Mutations in a minibinder against a glycosyltransferase

Target glycosyltransferase: MSRVSIIVLNWNNWMDTVECLESLYRINYPYYDVILIDNGSTDSSVEKIKDYCAGKINVDSKFFRYEHDNKPIEVIELMKEEAEKGKEVPFSMNERLILIKNFKKF

Starting binder: VRVYRRPPPPPTASEREQIRFGLSFALRHQGAPDVDVDELYEELRGEGRDPDDVDEILAELRRRFGIPIVVVAVD

Backbone model:
Amino acid sequence: MSRVSIIVLNWNNWMDTVECLESLYRINYPYYDVILIDNGSTDSSVEKIKDYCAGKINVDSKFFRYEHDNKPIEVIELMKEEAEKGKEVPFSMNERLILIKNFKKF
Amino acid sequence: VRVYRRPPPPPTASEREQIRFGLSFALRHQGAPDVDVDELYEELRGEGRDPDDVDEILAELRRRFGIPIVVVAVD
Repeated sequence: MSRVSIIVLNWNNWMDTVECLESLYRINYPYYDVILIDNGSTDSSVEKIKDYCAGKINVDSKFFRYEHDNKPIEVIELMKEEAEKGKEVPFSMNERLILIKNFKKF
Repeated sequence: VRVYRRPPPPPTASEREQIRFGLSFALRHQGAPDVDVDELYEELRGEGRDPDDVDEILAELRRRFGIPIVVVAVD
């Protein structure tokens, strides 16, 4: 059974991103990884998304109710450079977020 | 929030770079480090296909390697 890799892109849009994440973690399919790539946000996205994973933020949505019972979500943070150098993330059956931080250069 | 497969907005240049990087990371994470995303992009271009159409490259990864990857466009 193949693991599904779900790539989520975030740039200065943490509120919509956490709503998306909440929907993803409510799926009953058990074999997936969520890989979130932050493209150098300046809206405190990384901190807010980590607070969401820790259960500190209530997601405000008209389409579903926030659930606390799937928290905390383990966050594995990598810099983009670490990921490019082949730093591995071990497999886990627990719900988690692989958070890749990309400092945007101009 | 749902996985959007149809019709996604066209990716920006920054999103294309992030998607390429994300694909490379996901492939390595799923045990396929030999799959060169840059090479795959060039192959699609040489066939007259548009690798910036995310569905094209995701379908090719699934067809060639059986690797399921989803890219989520947030709102």

All structures here are computed, and every judgment of binding is a prediction drawn from them rather than a measurement.

1. The starting binder, the first parent sequence, receives A26L/V70Y/V74S. Helical A26 grazes target S5 and I35, strand residue V70 touches target I6, and loop residue V74 rests against target D16, T17 and C20. This candidate is predicted to bind more weakly. L26 gains contact with target I7, Y70 turns to target V4, and S74 hydrogen-bonds to target N13 and T17 but leaves C20. Binder H29 also loses target D33. The new contacts apparently do not repay the losses, though no single mutation can be blamed.

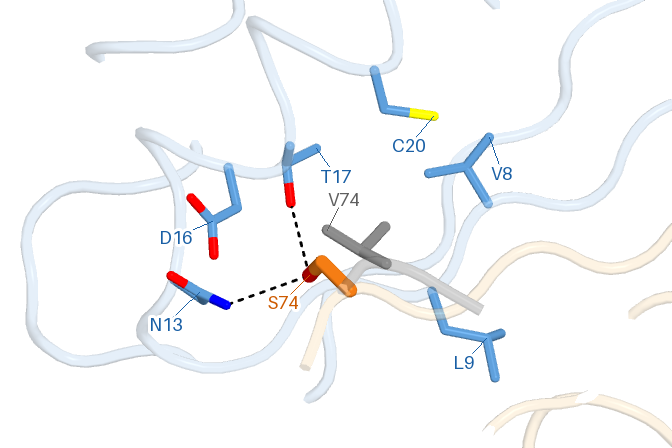
V74S near target N13, D16, T17 and C20, with the old side chain gray, the new one orange and target residues blue. In every panel, a dashed line is a polar contact in that particular model; the text counts only contacts that most of the models share.

2. F21Q/G66Y changes a first-helix phenylalanine lying among target I37, K80, A83, E84 and I100, and a loop glycine that skims target S2. The modelled complex is less stable. Q21 trades those contacts for a hydrogen bond to target N102, while Y66 finds no lasting partner. An amide is probably a poor substitute for a ring that covers nonpolar surface.

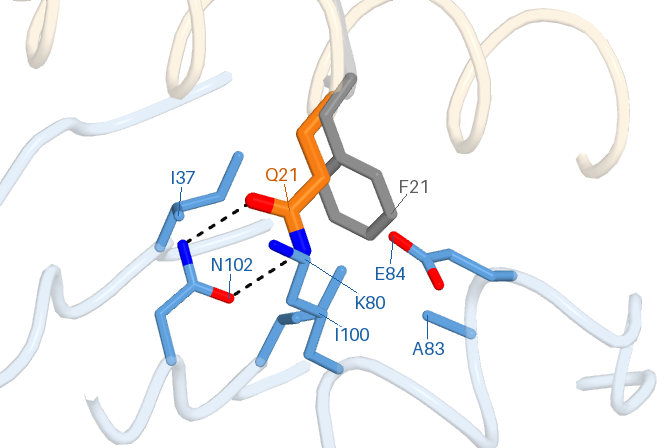
F21Q with target I37, K80, A83, E84, I100 and N102.

3. I19H/R28D alters the same helix, where I19 touches target L9 and R28 hydrogen-bonds to the backbone of target A83. The computed verdict is strongly destabilizing. No reliable bound arrangement emerges, so the new contacts are unknown. Aspartate cannot donate arginine's hydrogen bond and histidine is more polar than isoleucine, so either could be responsible.

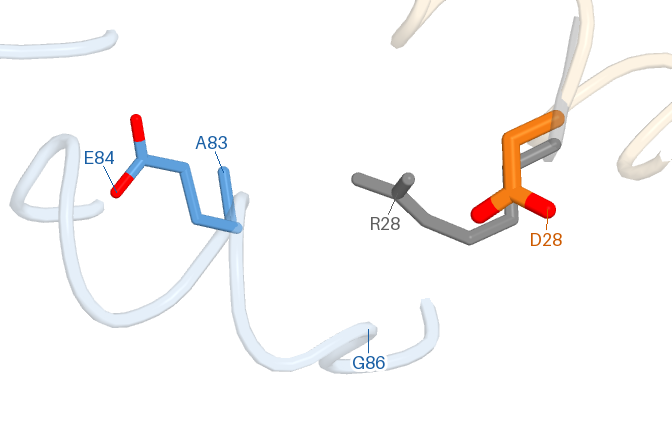
R28D with target A83, E84 and G86.

4. Q30D replaces a helical glutamine that hydrogen-bonds to target S5 and the backbone of target R3. Predicted binding is on par with that of the parent sequence. D30 keeps the S5 bond and forms a salt bridge with R3, an exchange that seems to bring no net gain. The parent sequence stays.

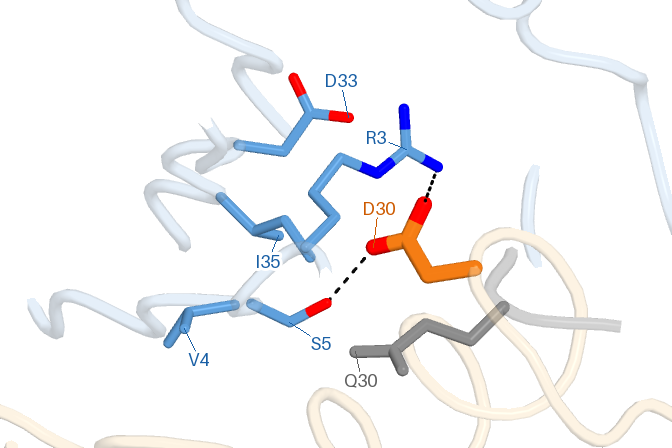
Q30D with target R3, S5 and D33.

5. A59E adds a charge in the third helix, where alanine has no persistent contact with the target. The complex is predicted to be equally stable. E59 is also out of reach, which probably explains the indifference, and it is not kept.

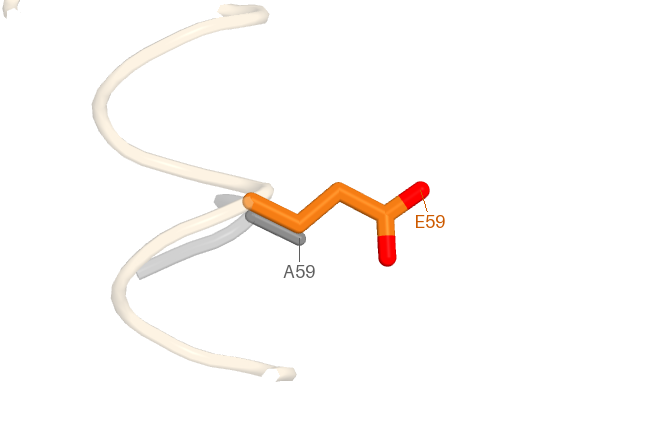
A59E, with no target residue near enough to draw.

6. E15Q/A73V/D75N changes helical E15 and strand residue A73, neither in steady contact, and terminal D75, which lies near the like charge of target D16. The prediction is stabilizing for binding. Q15 and V73 both meet target L9, and N75 makes a backbone hydrogen bond to target N13. Covering the leucine and relieving repulsion are both plausible contributions. All three mutations enter the parent sequence.

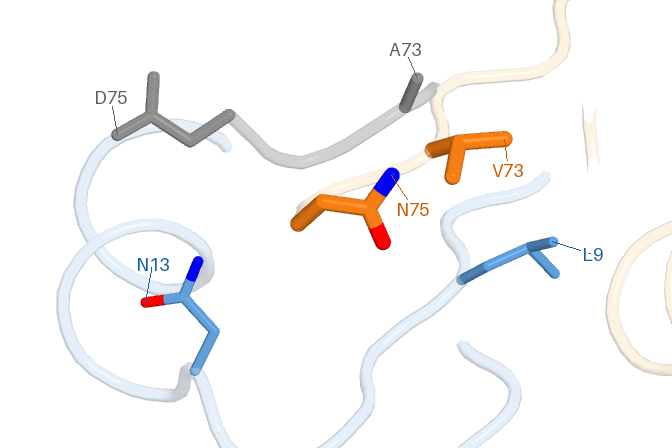
D75N and A73V with target L9 and N13, the old binder overlaid on the new pose.

7. In H29L/P68N, the helical histidine hydrogen-bonds to target D33 and R96 and touches V89 and I98. The proline sits in the binder's strand, against target S2 and V4. This candidate's computed binding is stronger than that of the parent sequence. L29 gives up those hydrogen bonds but adds target I35 to its neighbors, while N68 hydrogen-bonds to S2 and preserves backbone pairing with target S5. Leucine plausibly suits the largely aliphatic patch, though the two effects are not separated. Both mutations are carried forward.

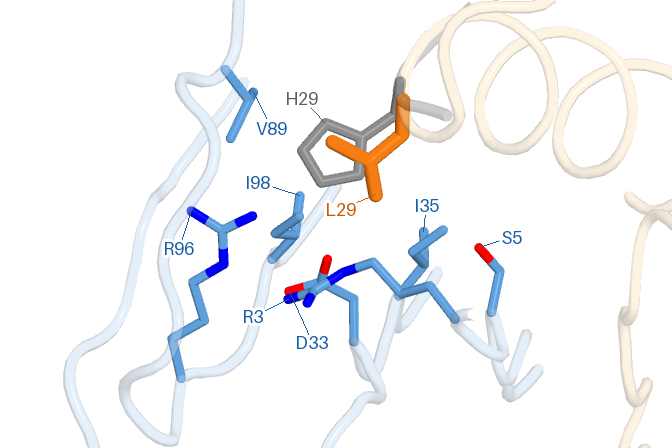
H29L with target D33, I35, V89, R96 and I98.

8. Q30L removes the glutamine that hydrogen-bonds to target S5. Following the mutation, the modelled complex is about as stable as before. L30 lies against target R3 and S5 instead. With aspartate also tolerated, this position appears to demand no particular chemistry, and Q30 remains.

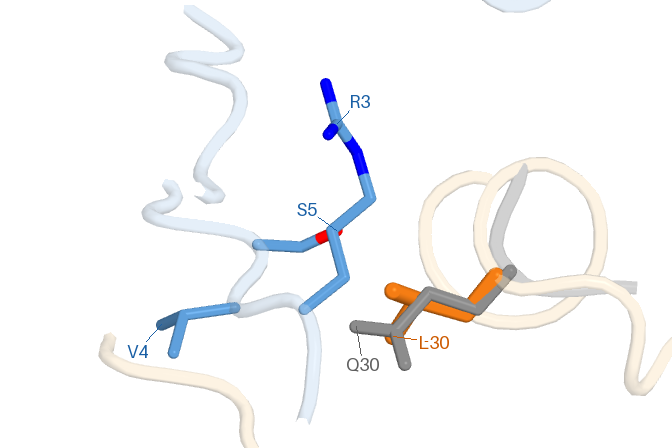
Q30L with target R3, V4 and S5.

9. F25G/Q30E/V72Y removes a helical ring that contacts target I35, L78, A83, V89, I98 and I100. It also changes Q30, bonded to target S5, and V72, whose backbone pairs with target I7 and L9. The predicted effect is severely destabilizing. E30 and Y72 preserve those bonds, and Y72 reaches target C20, but G25 holds nothing. Binder S14 and R28 lose their hydrogen bonds too. The emptied hydrophobic site is the likeliest cause, perhaps compounded by glycine's low helix propensity.

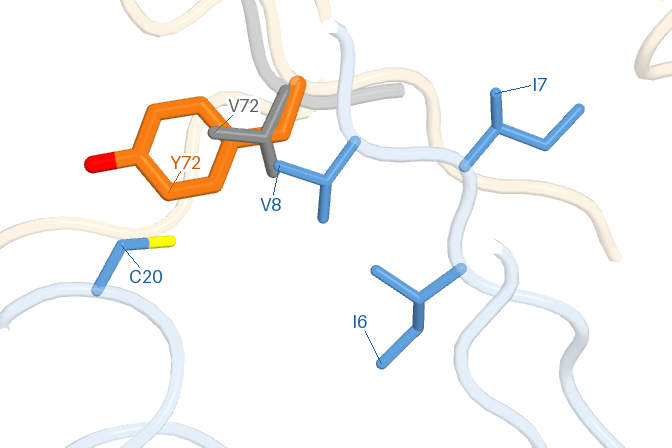
V72Y with target I6, I7, V8 and C20.

10. G22P/L29G changes two helical residues: G22, which only brushes target I7 and I37, and L29, which contacts target D33, I35, V89 and I98. Binding of this candidate is predicted to be far weaker. P22 presses against both isoleucines, G29 has only a backbone bond to target F91, and binder S14, Q15 and Q18 lose contacts. Proline may distort the helix while glycine leaves the aliphatic patch uncovered.

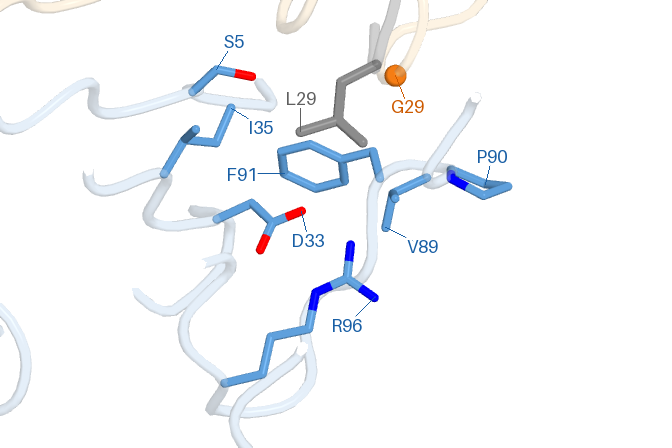
L29G with target D33, I35, V89 and F91.

11. G22L/V70R enlarges the glycine facing target I7 and I37 and replaces the valine beside target I6. The computed complex is much less stable. R70 retains the valine's contacts, including backbone pairing with target S5 and I7. L22 meets both isoleucines, yet binder S14 again loses target N39, and Q15 and Q18 lose target L9. The repeated pattern suggests that bulk at position 22 displaces the start of the helix.

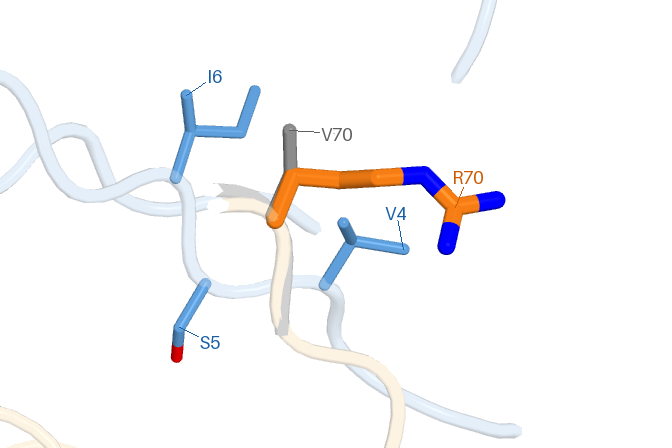
V70R with target V4, S5 and I6.

12. V1T/F21N/N75R changes the noncontacting first residue, the ring lying between target I37, I100 and the K80–E84 helical stretch, and the asparagine bonded to target N13. The computed verdict is destabilizing. T1 stays clear of the target and R75 rests against N13, while N21 merely grazes K80 and E84. As with glutamine, an amide at position 21 probably leaves nonpolar surface uncovered, although R75 may share the blame.

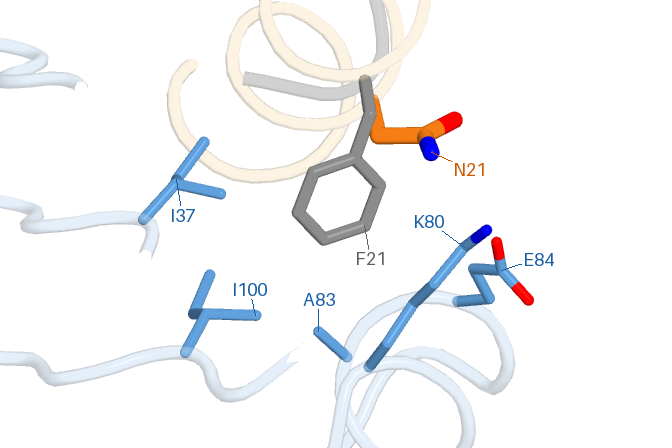
F21N with target I37, K80, A83, E84 and I100.

13. V1S alone replaces the N-terminal valine, which has no lasting target contact. This candidate is predicted to bind more strongly than the parent sequence. S1 makes no lasting contact either, so the interface does not explain the gain. The mutation joins the parent sequence.

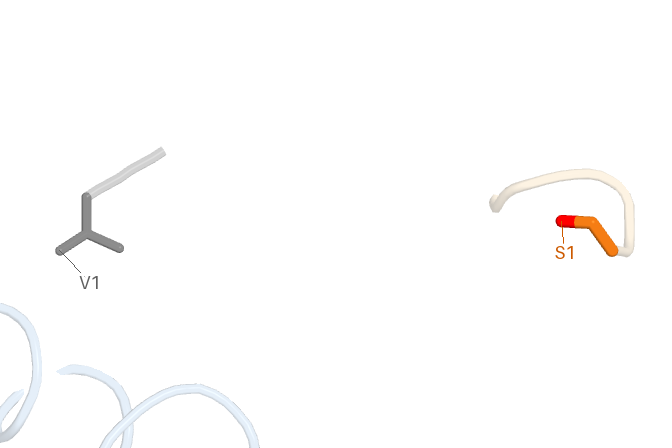
V1S, with the old binder overlaid on the new pose and no target residue near enough to draw.

14. L23S shortens a helical leucine that makes only glancing contact with target I7. The modelled complex is less stable. S23 still skims I7, but binder V70 loses target I6. Since the direct contact hardly changes, leucine may serve mainly to support the binder's own fold.

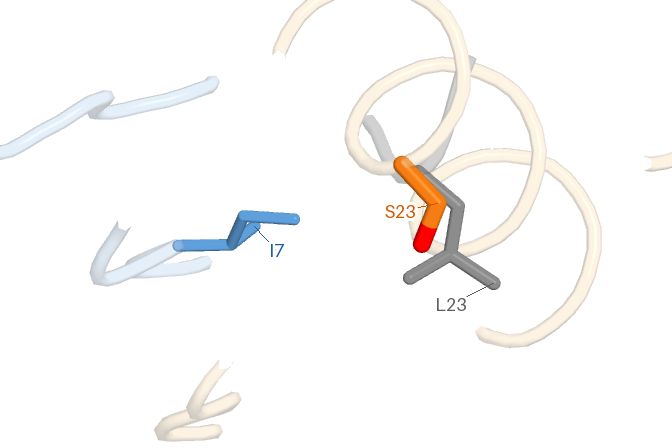
L23S beside target I7.

15. V71I lengthens a strand residue that rests against target I7. The prediction is neutral for binding. I71 keeps the same partner, and its extra carbon seems to add nothing useful. Both side chains are β-branched and suit a strand, and V71 stays.

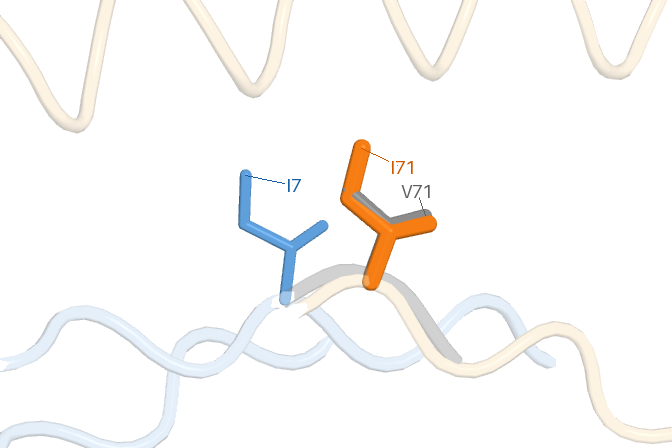
V71I beside target I7.

16. L29M/N68L/V70T changes the leucine contacting target D33, I35, V89 and I98, along with strand residues touching target V4 and I6, respectively. Predicted binding matches that of the parent sequence, which is retained. M29 covers the same patch, L68 touches target S2 and V4, and T70 releases I6. Backbone pairing survives, suggesting that the strand tolerates these side chains and that methionine can stand in for leucine.

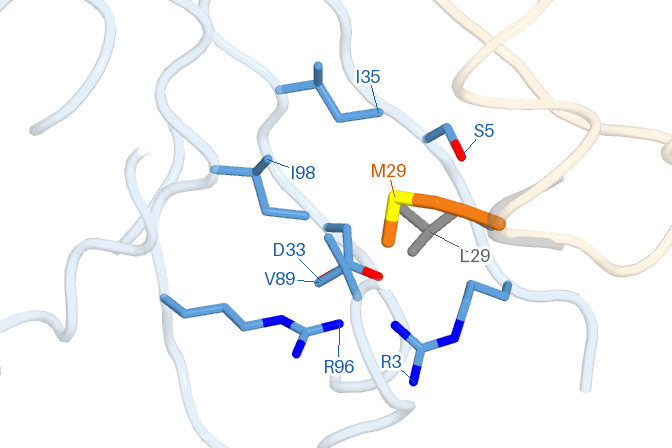
L29M with target D33, I35, V89 and I98.

17. L29H/P51V/N75D restores two starting residues and replaces a loop proline with no persistent target contact. L29 occupies the aliphatic patch, and N75 now only brushes target N13. The complex is predicted to be less stable. H29 hydrogen-bonds to target D33, V89 and F91 but leaves I98, V51 makes no contact, and D75 still grazes N13. Polar bonds may not compensate for lost hydrophobic contact, though the restored charge or the altered loop could also matter.

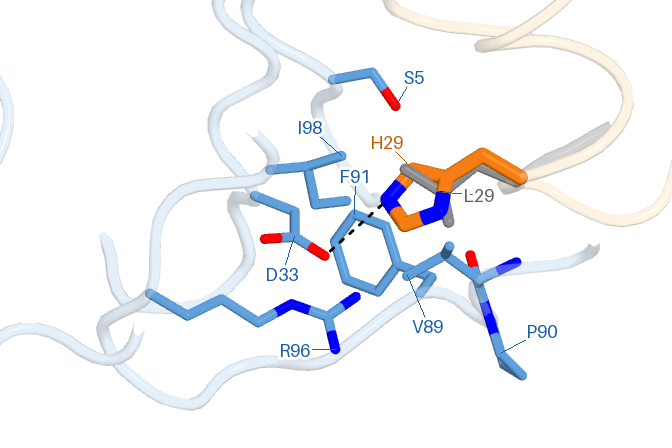
L29H with target D33, V89, F91 and I98.

18. V70S replaces the valine that touches target I6 and pairs with target S5 and I7. The computed effect on binding is neutral. Like threonine, serine loses the I6 contact but keeps the backbone hydrogen bonds, which appear to be this position's main contribution. The mutation is not kept.

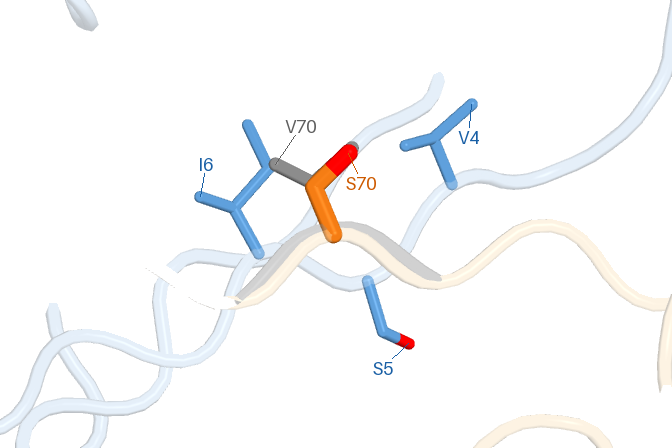
V70S with target V4, S5 and I6.

19. G22L/N75L puts leucine in place of the glycine near target I7 and I37 and the asparagine skimming target N13. This candidate's predicted binding is far weaker. L75 makes a backbone bond to N13 and L22 contacts both isoleucines, but binder S14, Q15 and Q18 lose the same contacts as before. Although never mutated alone, position 22 is common to all three candidates showing this pattern, which points to a lack of room there.

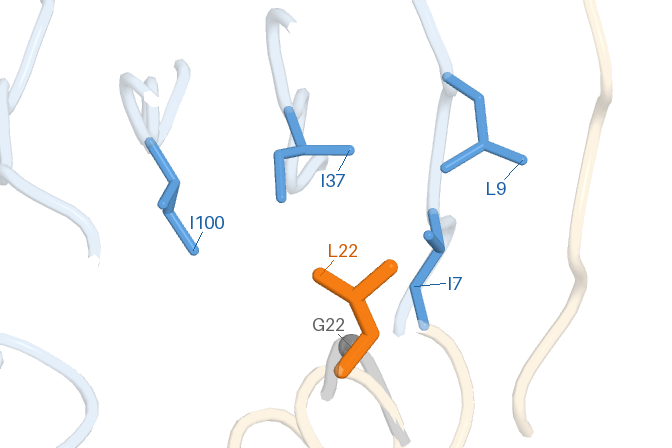
G22L with target I7, L9, I37 and I100.

The best design is candidate 13, carrying V1S/E15Q/H29L/P68N/A73V/D75N. It has a confidently modelled interface and is predicted to bind far better than the starting binder.

Final binder: SRVYRRPPPPPTASQREQIRFGLSFALRLQGAPDVDVDELYEELRGEGRDPDDVDEILAELRRRFGINIVVVVVN

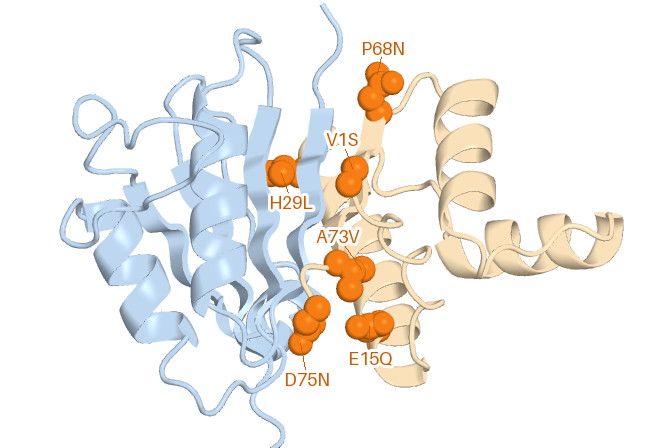
The final complex, with the target pale blue, the binder pale orange and the side chains that differ from the start as orange spheres.

Against this target, the predictions favor a helix with a hydrophobic face alongside a strand that extends the target's sheet. On the helix, they favor aromatic F21 against target I37, A83 and I100, aromatic F25 against target I35, L78 and I98, and leucine or methionine at 29 against target I35, V89 and I98. Glycine at 22 appears to let the helix sit close, and leucine is preferred to serine at 23. Polar anchors run from binder S14, E17 and R28 to target N39, K80 and A83, respectively.

Along the strand, binder positions 68, 70, 72 and 74 pair through their backbones with target S5, I7 and L9. Binder Q15, Q18, I19 and V73 surround L9, and an uncharged asparagine at 75 is favored over aspartate near target D16. Position 30 tolerates varied chemistry, 70 accepts small polar residues, and 71 takes valine or isoleucine.

The predictions disfavor larger residues at 22, amides at 21, glycine at 25 or 29, and the combination I19H/R28D. Most of these preferences are inferred from grouped mutations, but together they suggest that an added contact is worth little if it uncovers hydrophobic surface or unseats the helix.